Design review of a minibinder against a DUF3299 protein

The target is a DUF3299 domain-containing protein from Cytophagales, with this sequence: MIKYTKIFFFILSSLLTLSVWAVDEPLTISWKTLGDVNFNKKWNPSEGMFILEPEFGNSVKQLNGKMVKITGYMIPIDIETNYYVLSANPYAACFFCGGAGPESVLSIKFKKVTRRFDTDERLTISGKLVLNKDNLDELNYILTEAEVH

The site combines a hydrophobic surface, including Ile77, Tyr83, Tyr91, Phe95 and Phe96, with a partly acidic loop from Leu136 to Leu139 and strands carrying Lys41, Trp43, Phe50 and Leu52.

The starting binder has 89 residues: MEVLDVVFTDEELEEIKEMSDEEVIKFVAEKLKKEIGDEKKPKLVKLYRETENGKLFPLSAPFLVGVDEDGNILLSDFIAELIIDALKQ

In silico complex, binder last:
């Protein structure tokens, strides 16, 4: 009786540790993964203007709402309003500056901004990926609850 | 982040309709450079049409404009296409 009690407690403790390690870890993704999207010029009747509407592919749709991590170049657009972008390319070659597409950038919504960032710092950022089709004031890719990894 | 409102008159829009796409982008870049001034950081911009009554109608969603070390305006090729279509309407 007492002999099996210690064995039972050890097995139960091992099961608990396995459950902790099964908690969602951020999935490593690449800019190639985020490239599974097409952009369509579309008339938006409610805004009275043309917009660039994303058509997300299946590999990207599966990531919506998932904890991910991705490496890119930091672009602090406006530190006073906490507007930070992660880019596949350095600032001079990024989406805002030239021929790189909208799939090559994402907004970073940090849980907490803990330091100042330099433009073009190469960082790995983790967070919840949000696909944005309808909010014209945001980029198409957003990391929320974000942290520097 | 504060949005810079950039306003086009009906006269400017009529001139733009006669321009090539490259000429339109050059015109817009020069106008943005004047509006932004000497600041060497990205700027959030929204384009408007102004009627003779002074009423403003939006031509674009807000978009980000880059500025290089020399003060030249950097504009996304994707956004440039939308701007051309909006201004030539």
């Amino acid at each position: 009786m007492i002999k099996y009690t210690k064995i039972f407690f050890f097995i139960l403790s091992s099961l608990l540790t396995l459950s902790v390690w099964a908690v969602d870890e951020p999935l490593t993704i690449s800019w190639k993964t985020l490239g599974d999207v097409n952009f369509n010029k579309k008339w938006n009747p409610s805004e009275g203007m043309f917009i660039l509407e994303p058509e997300f592919g299946n590999s990207v749709k599966q990531l919506n709402g998932k904890m991910v991590k991705i490496t890119g170049y930091m672009i602090p657009i406006d530190i006073e309003t906490n507007y930070y972008v992660l880019s596949a390319n350095p600032y001079a070659a990024c989406f805002f500056c030239g021929g790189a597409g909208p799939e090559s950038v994402l907004s970073i919504k940090f849980k907490k901004v803990t330091r100042r960032f330099d433009t073009d710092e190469r960082l790995t950022i983790s967070g919840k990926l949000v696909l944005n089709k309808d909010n014209l004031d945001e980029l198409n890719y957003i990391l929320t609850e974000a942290e520097v990894h | 982040m504060e949005v810079l409102d950039v306003v086009f008159t009906d006269e400017e829009l009529e001139e733009i309709k006669e321009m090539s796409d490259e000429e339109v982008i050059k015109f817009v870049a020069e106008k943005l450079k004047k509006e932004i001034g000497d600041e060497k950081k990205p700027k959030l911009v929204k384009l408007y049409r102004e009627t003779e009554n002074g009423k403003l109608f939006p031509l674009s969603a807000p978009f980000l404009v880059g500025v290089d070390e020399d003060g030249n305006i950097l504009l996304s090729d994707f956004i440039a296409e939308l701007i051309i279509d909006a201004l030539k309407q």

All structures and binding effects described here are computed, not measured.

The first trial makes Pro62Val/Phe78Glu. The binder's loop proline only grazes target Leu136 and Asp137, while its helix 3 phenylalanine rests on target Gly101 and Pro102. Probably, the pair leaves the binder holding the target more tightly, and it becomes the current lead. Val62 forms a backbone-to-backbone hydrogen bond with Leu136 and packs against Asp137; Glu78 touches Pro102 but sits near the like charge of target Glu103. Valine has the backbone NH that proline lacks, a plausible source of the gain, though neither change is tested alone.

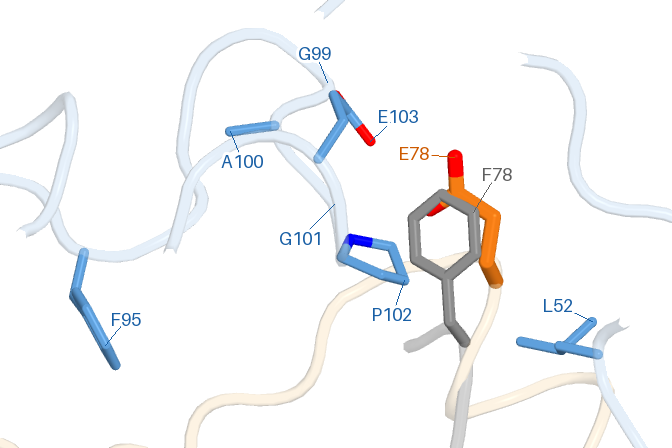
Phe78Glu near target Pro102 and Glu103, with the old side chain gray, the new one orange and target residues blue. In every panel, a dashed line is a polar contact in that particular model; the text follows the consensus of the predictions, so the two can differ.

Leu44Glu/Leu64Met alters two binder strands. Leu44, on strand 2, touches target Ile77 and Tyr83, and Leu64, on strand 4, touches target Phe95 and Val105. Against the current lead, the variant is predicted to bind far more weakly. No reliable pose emerges. Burying a carboxylate against hydrophobic residues could be costly, but the methionine may contribute too.

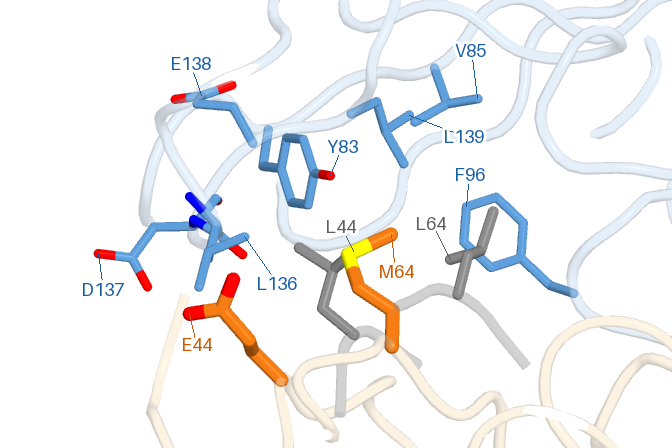
Leu44Glu/Leu64Met with target Tyr83, Phe96 and Leu139.

Met1Ile changes the binder's first residue, which lies against target Tyr83 and hydrogen-bonds through its backbone to target Thr81. The variant's predicted grip is about the same as before, so Met1 stays. Isoleucine keeps the Tyr83 contact without the hydrogen bond, suggesting that bond matters little.

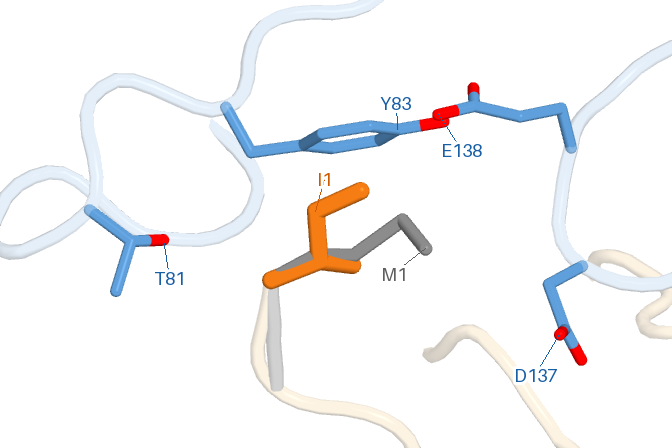
Met1Ile beside target Thr81 and Tyr83.

Leu64Phe enlarges the binder side chain that meets target Phe95 and Val105. The modeling suggests that this greatly loosens binding. The variant has no dependable placement; perhaps a rigid ring cannot fit where leucine does.

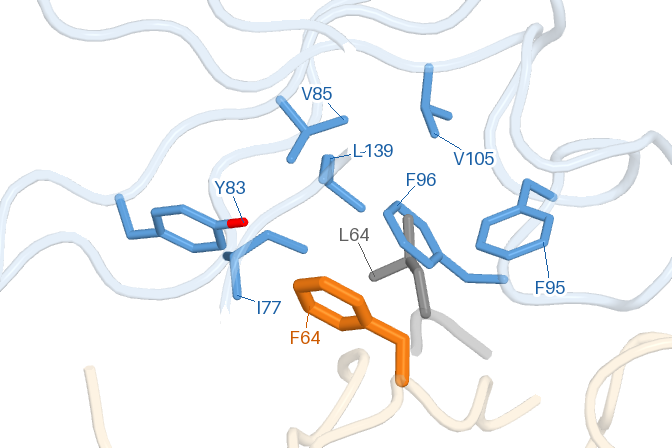
Leu64Phe among target Phe95, Phe96 and Val105.

Leu44Phe makes the same substitution at the binder position facing target Ile77 and Tyr83. Probably, it leaves binding about as tight, and it is not kept. The ring retains both partners and adds target Leu139, while the binder's first two residues lose their backbone hydrogen bonds to the target. These effects may cancel.

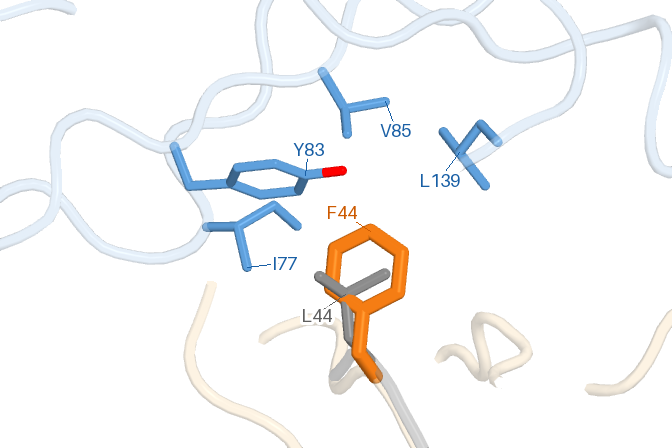
Leu44Phe with target Ile77, Tyr83 and Leu139.

Leu44Tyr/Val62Lys replaces that same leucine along with the binder valine beside target Leu136 and Asp137. The variant's predicted grip is far looser than before. With no trustworthy pose, the cause is uncertain: either a buried hydroxyl or a long charged side chain at position 62 could be responsible.

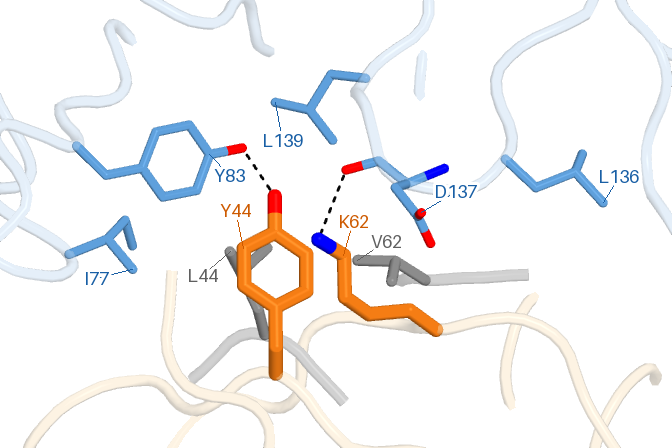
Leu44Tyr/Val62Lys near target Tyr83, Leu136 and Asp137.

Lys46Asn changes a lysine on binder strand 2 that forms a salt bridge with target Asp137. The modeling suggests that binding loosens sharply. No convincing complex results, plausibly because short, neutral asparagine cannot replace a charge pair that helps position the binder.

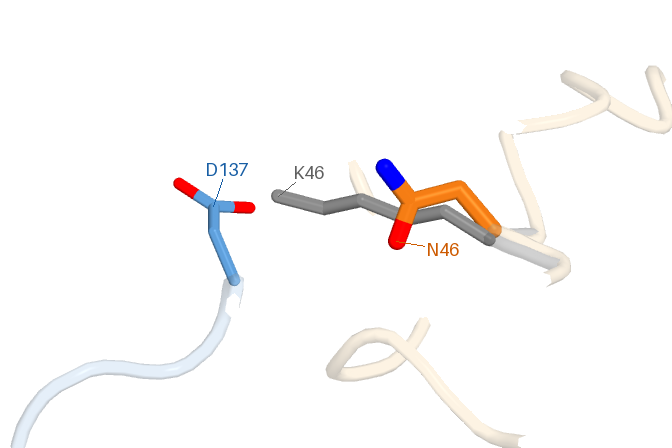
Lys46Asn and target Asp137, with the variant laid onto the earlier design's pose.

Glu2His replaces a binder loop residue that touches target Asp78 and hydrogen-bonds to it through the backbone, bringing two negative charges together. The variant is predicted to bind more tightly and becomes the current lead. His2 keeps the bond and also reaches target Tyr83, while binder Leu44 trades target Ile77 for Leu139. Relief of charge repulsion is a likely reason.

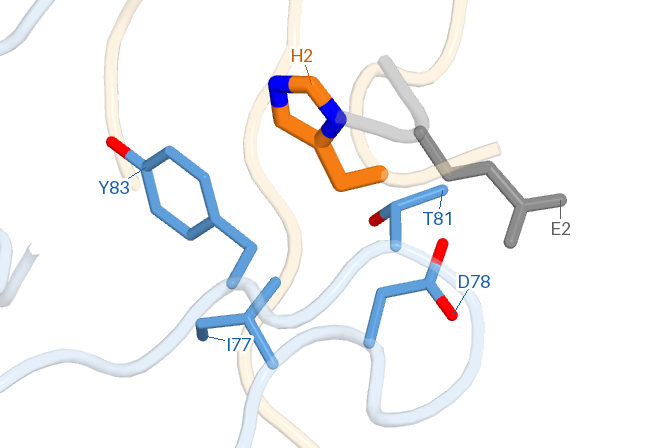
Glu2His beside target Asp78 and Tyr83.

His2Leu puts an aliphatic side chain at this contact with target Asp78 and Tyr83. Probably, it leaves the binder holding less tightly. The pose changes, with Leu2 now against target Glu47, Met49 and Leu136. Simply avoiding negative charge seems insufficient; polar histidine may suit Asp78 better.

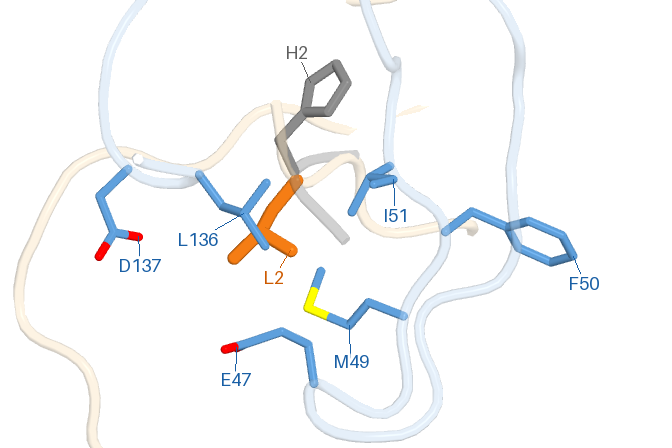
His2Leu near target Glu47, Met49 and Leu136, with the old binder laid onto the new pose.

Val67Tyr/Asp68Arg alters binder strand 4, where the Val67 backbone hydrogen-bonds to target Tyr91 and Asp68 only brushes it. Against the current lead, predicted binding is much weaker. Tyr67 preserves the bond, Arg68 finds no steady partner, and packing shifts elsewhere. These contacts do not explain so large a loss.

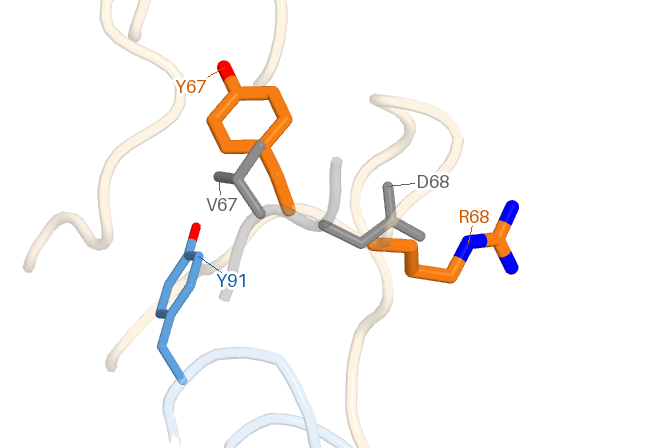
Val67Tyr/Asp68Arg beside target Tyr91.

Pro42Trp replaces a binder loop proline nestled among target Ile75, Ile77, Tyr91 and Phe95. The variant's computed grip is far looser. The binder adopts another pose, in which Trp42 touches only target Tyr83. The hollow that holds proline is probably too small for an indole.

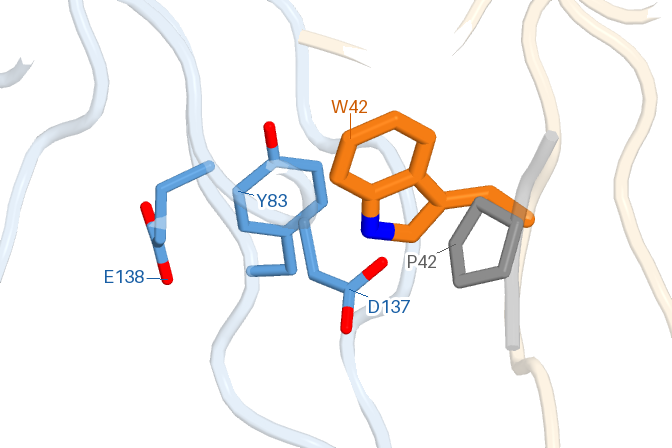
Pro42Trp near target Tyr83, with the old binder laid onto the new pose.

Val62Arg changes the binder residue that pairs with the target Leu136 backbone and touches Asp137 and Glu138. The modeled complex suggests much looser binding. Arginine bonds to the Asp137 backbone, but the Leu136 pairing disappears, as do some contacts of binder His2, Leu44 and Leu64. Backbone fit seems to matter more here than matching the loop's charge.

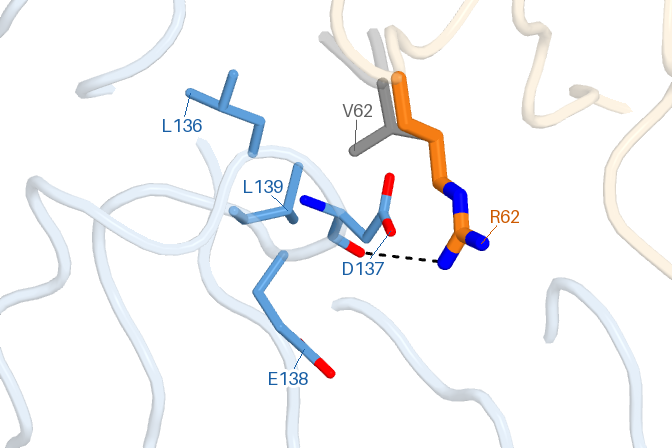
Val62Arg along target Leu136, Asp137 and Glu138.

Ser76Ala removes a hydroxyl from a binder loop lying against target Phe96 and Gly101. Probably, this leaves the binder holding more tightly, and it joins the current lead. Ala76 meets target Phe95, and binder Leu82, Asp85 and Gln89 gain contacts with target Lys41, Phe50 and Trp43, respectively. A methyl group is likely easier than a hydroxyl to bury beside aromatic rings.

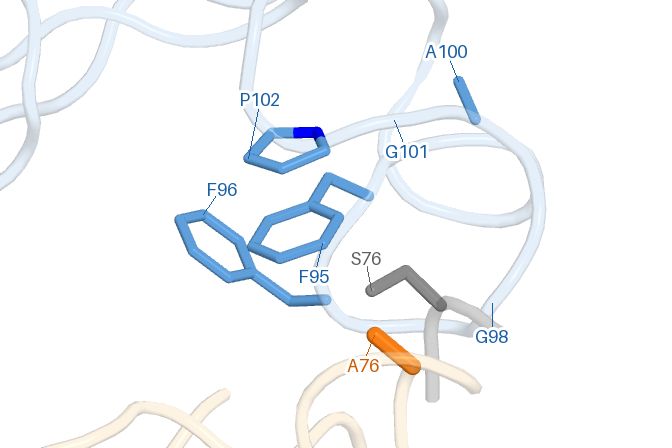
Ser76Ala with target Phe95, Phe96 and Gly101.

Leu64Phe/Leu74Met changes binder Leu64, now against target Ile77 and Phe96, and Leu74, on strand 5 against target Cys97. The variant is predicted to bind far more weakly. Phe64 adds target Tyr83 and Leu139, and Met74 keeps Cys97, so the contacts do not account for the result. The earlier Leu64Phe trial makes the ring the likelier cause.

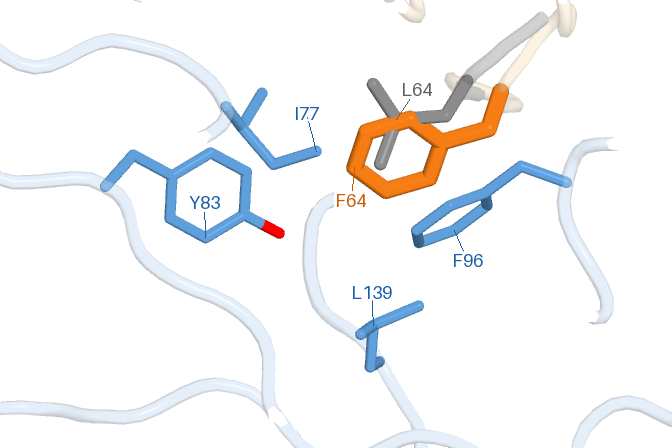
Leu64Phe among target Ile77, Tyr83, Phe96 and Leu139.

Leu59Arg/Gly66Met replaces a binder loop leucine that skims target Met49 and a strand 4 glycine whose backbone pairs with that of target Phe96. The expected grip is far looser than before. The binder finds no reliable position. There may be no room for a side chain at position 66, although the arginine cannot be ruled out.

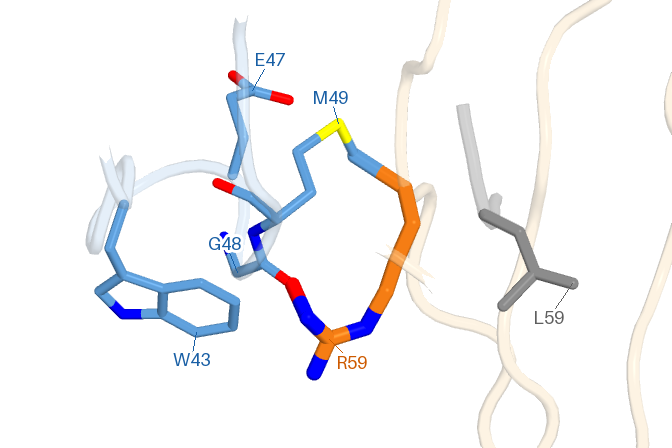
Leu59Arg near target Trp43, Glu47 and Met49.

Ala61Gln lengthens a binder loop residue that touches target Leu136. The modeled complex suggests that this tightens binding, and the change is kept. Gln61 still meets Leu136 and now also lies against target Leu52, hydrogen-bonding to its backbone. Glutamine's reach and amide apparently let it bridge two parts of the site.

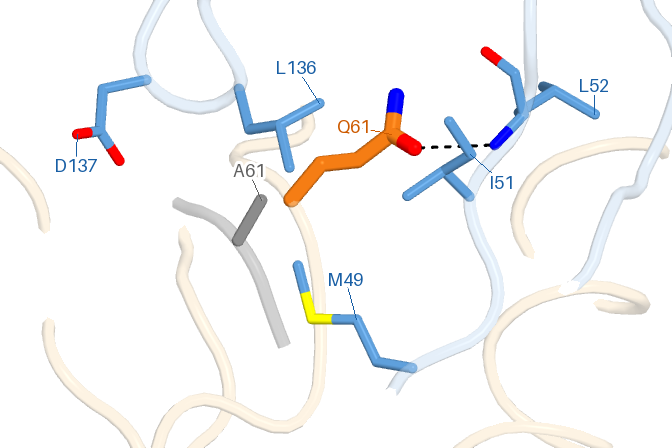
Ala61Gln with target Leu52 and Leu136.

The best design carries Glu2His/Ala61Gln/Pro62Val/Ser76Ala/Phe78Glu and is predicted to bind far more tightly than the start, with a confidently modeled interface. Its sequence is: MHVLDVVFTDEELEEIKEMSDEEVIKFVAEKLKKEIGDEKKPKLVKLYRETENGKLFPLSQVFLVGVDEDGNILLADEIAELIIDALKQ

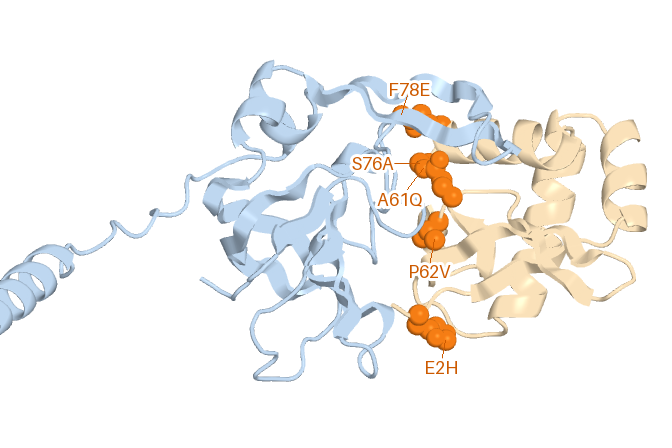
The final complex, with the target pale blue, the binder pale orange and side chains that differ from the start as orange spheres.

The predictions favor closely fitting nonpolar binder residues on the target's hydrophobic surface: Pro42 against Ile75, Ile77 and Tyr91, Leu64 against Phe95 and Val105, and Ala76 beside Phe96. Binder position 44 accepts leucine or phenylalanine. Around this core, they favor binder His2 by target Asp78, Lys46 paired with target Asp137, Gln61 reaching the target Leu52 backbone, and Val62 bonded to the target Leu136 backbone.

They argue against large rings at binder positions 42 and 64, arginine at 62, glutamate or leucine at 2, and loss of the Lys46 salt bridge. Polar groups at 44 and bulkier residues at 66 to 68 also look risky, though that evidence comes only from paired changes.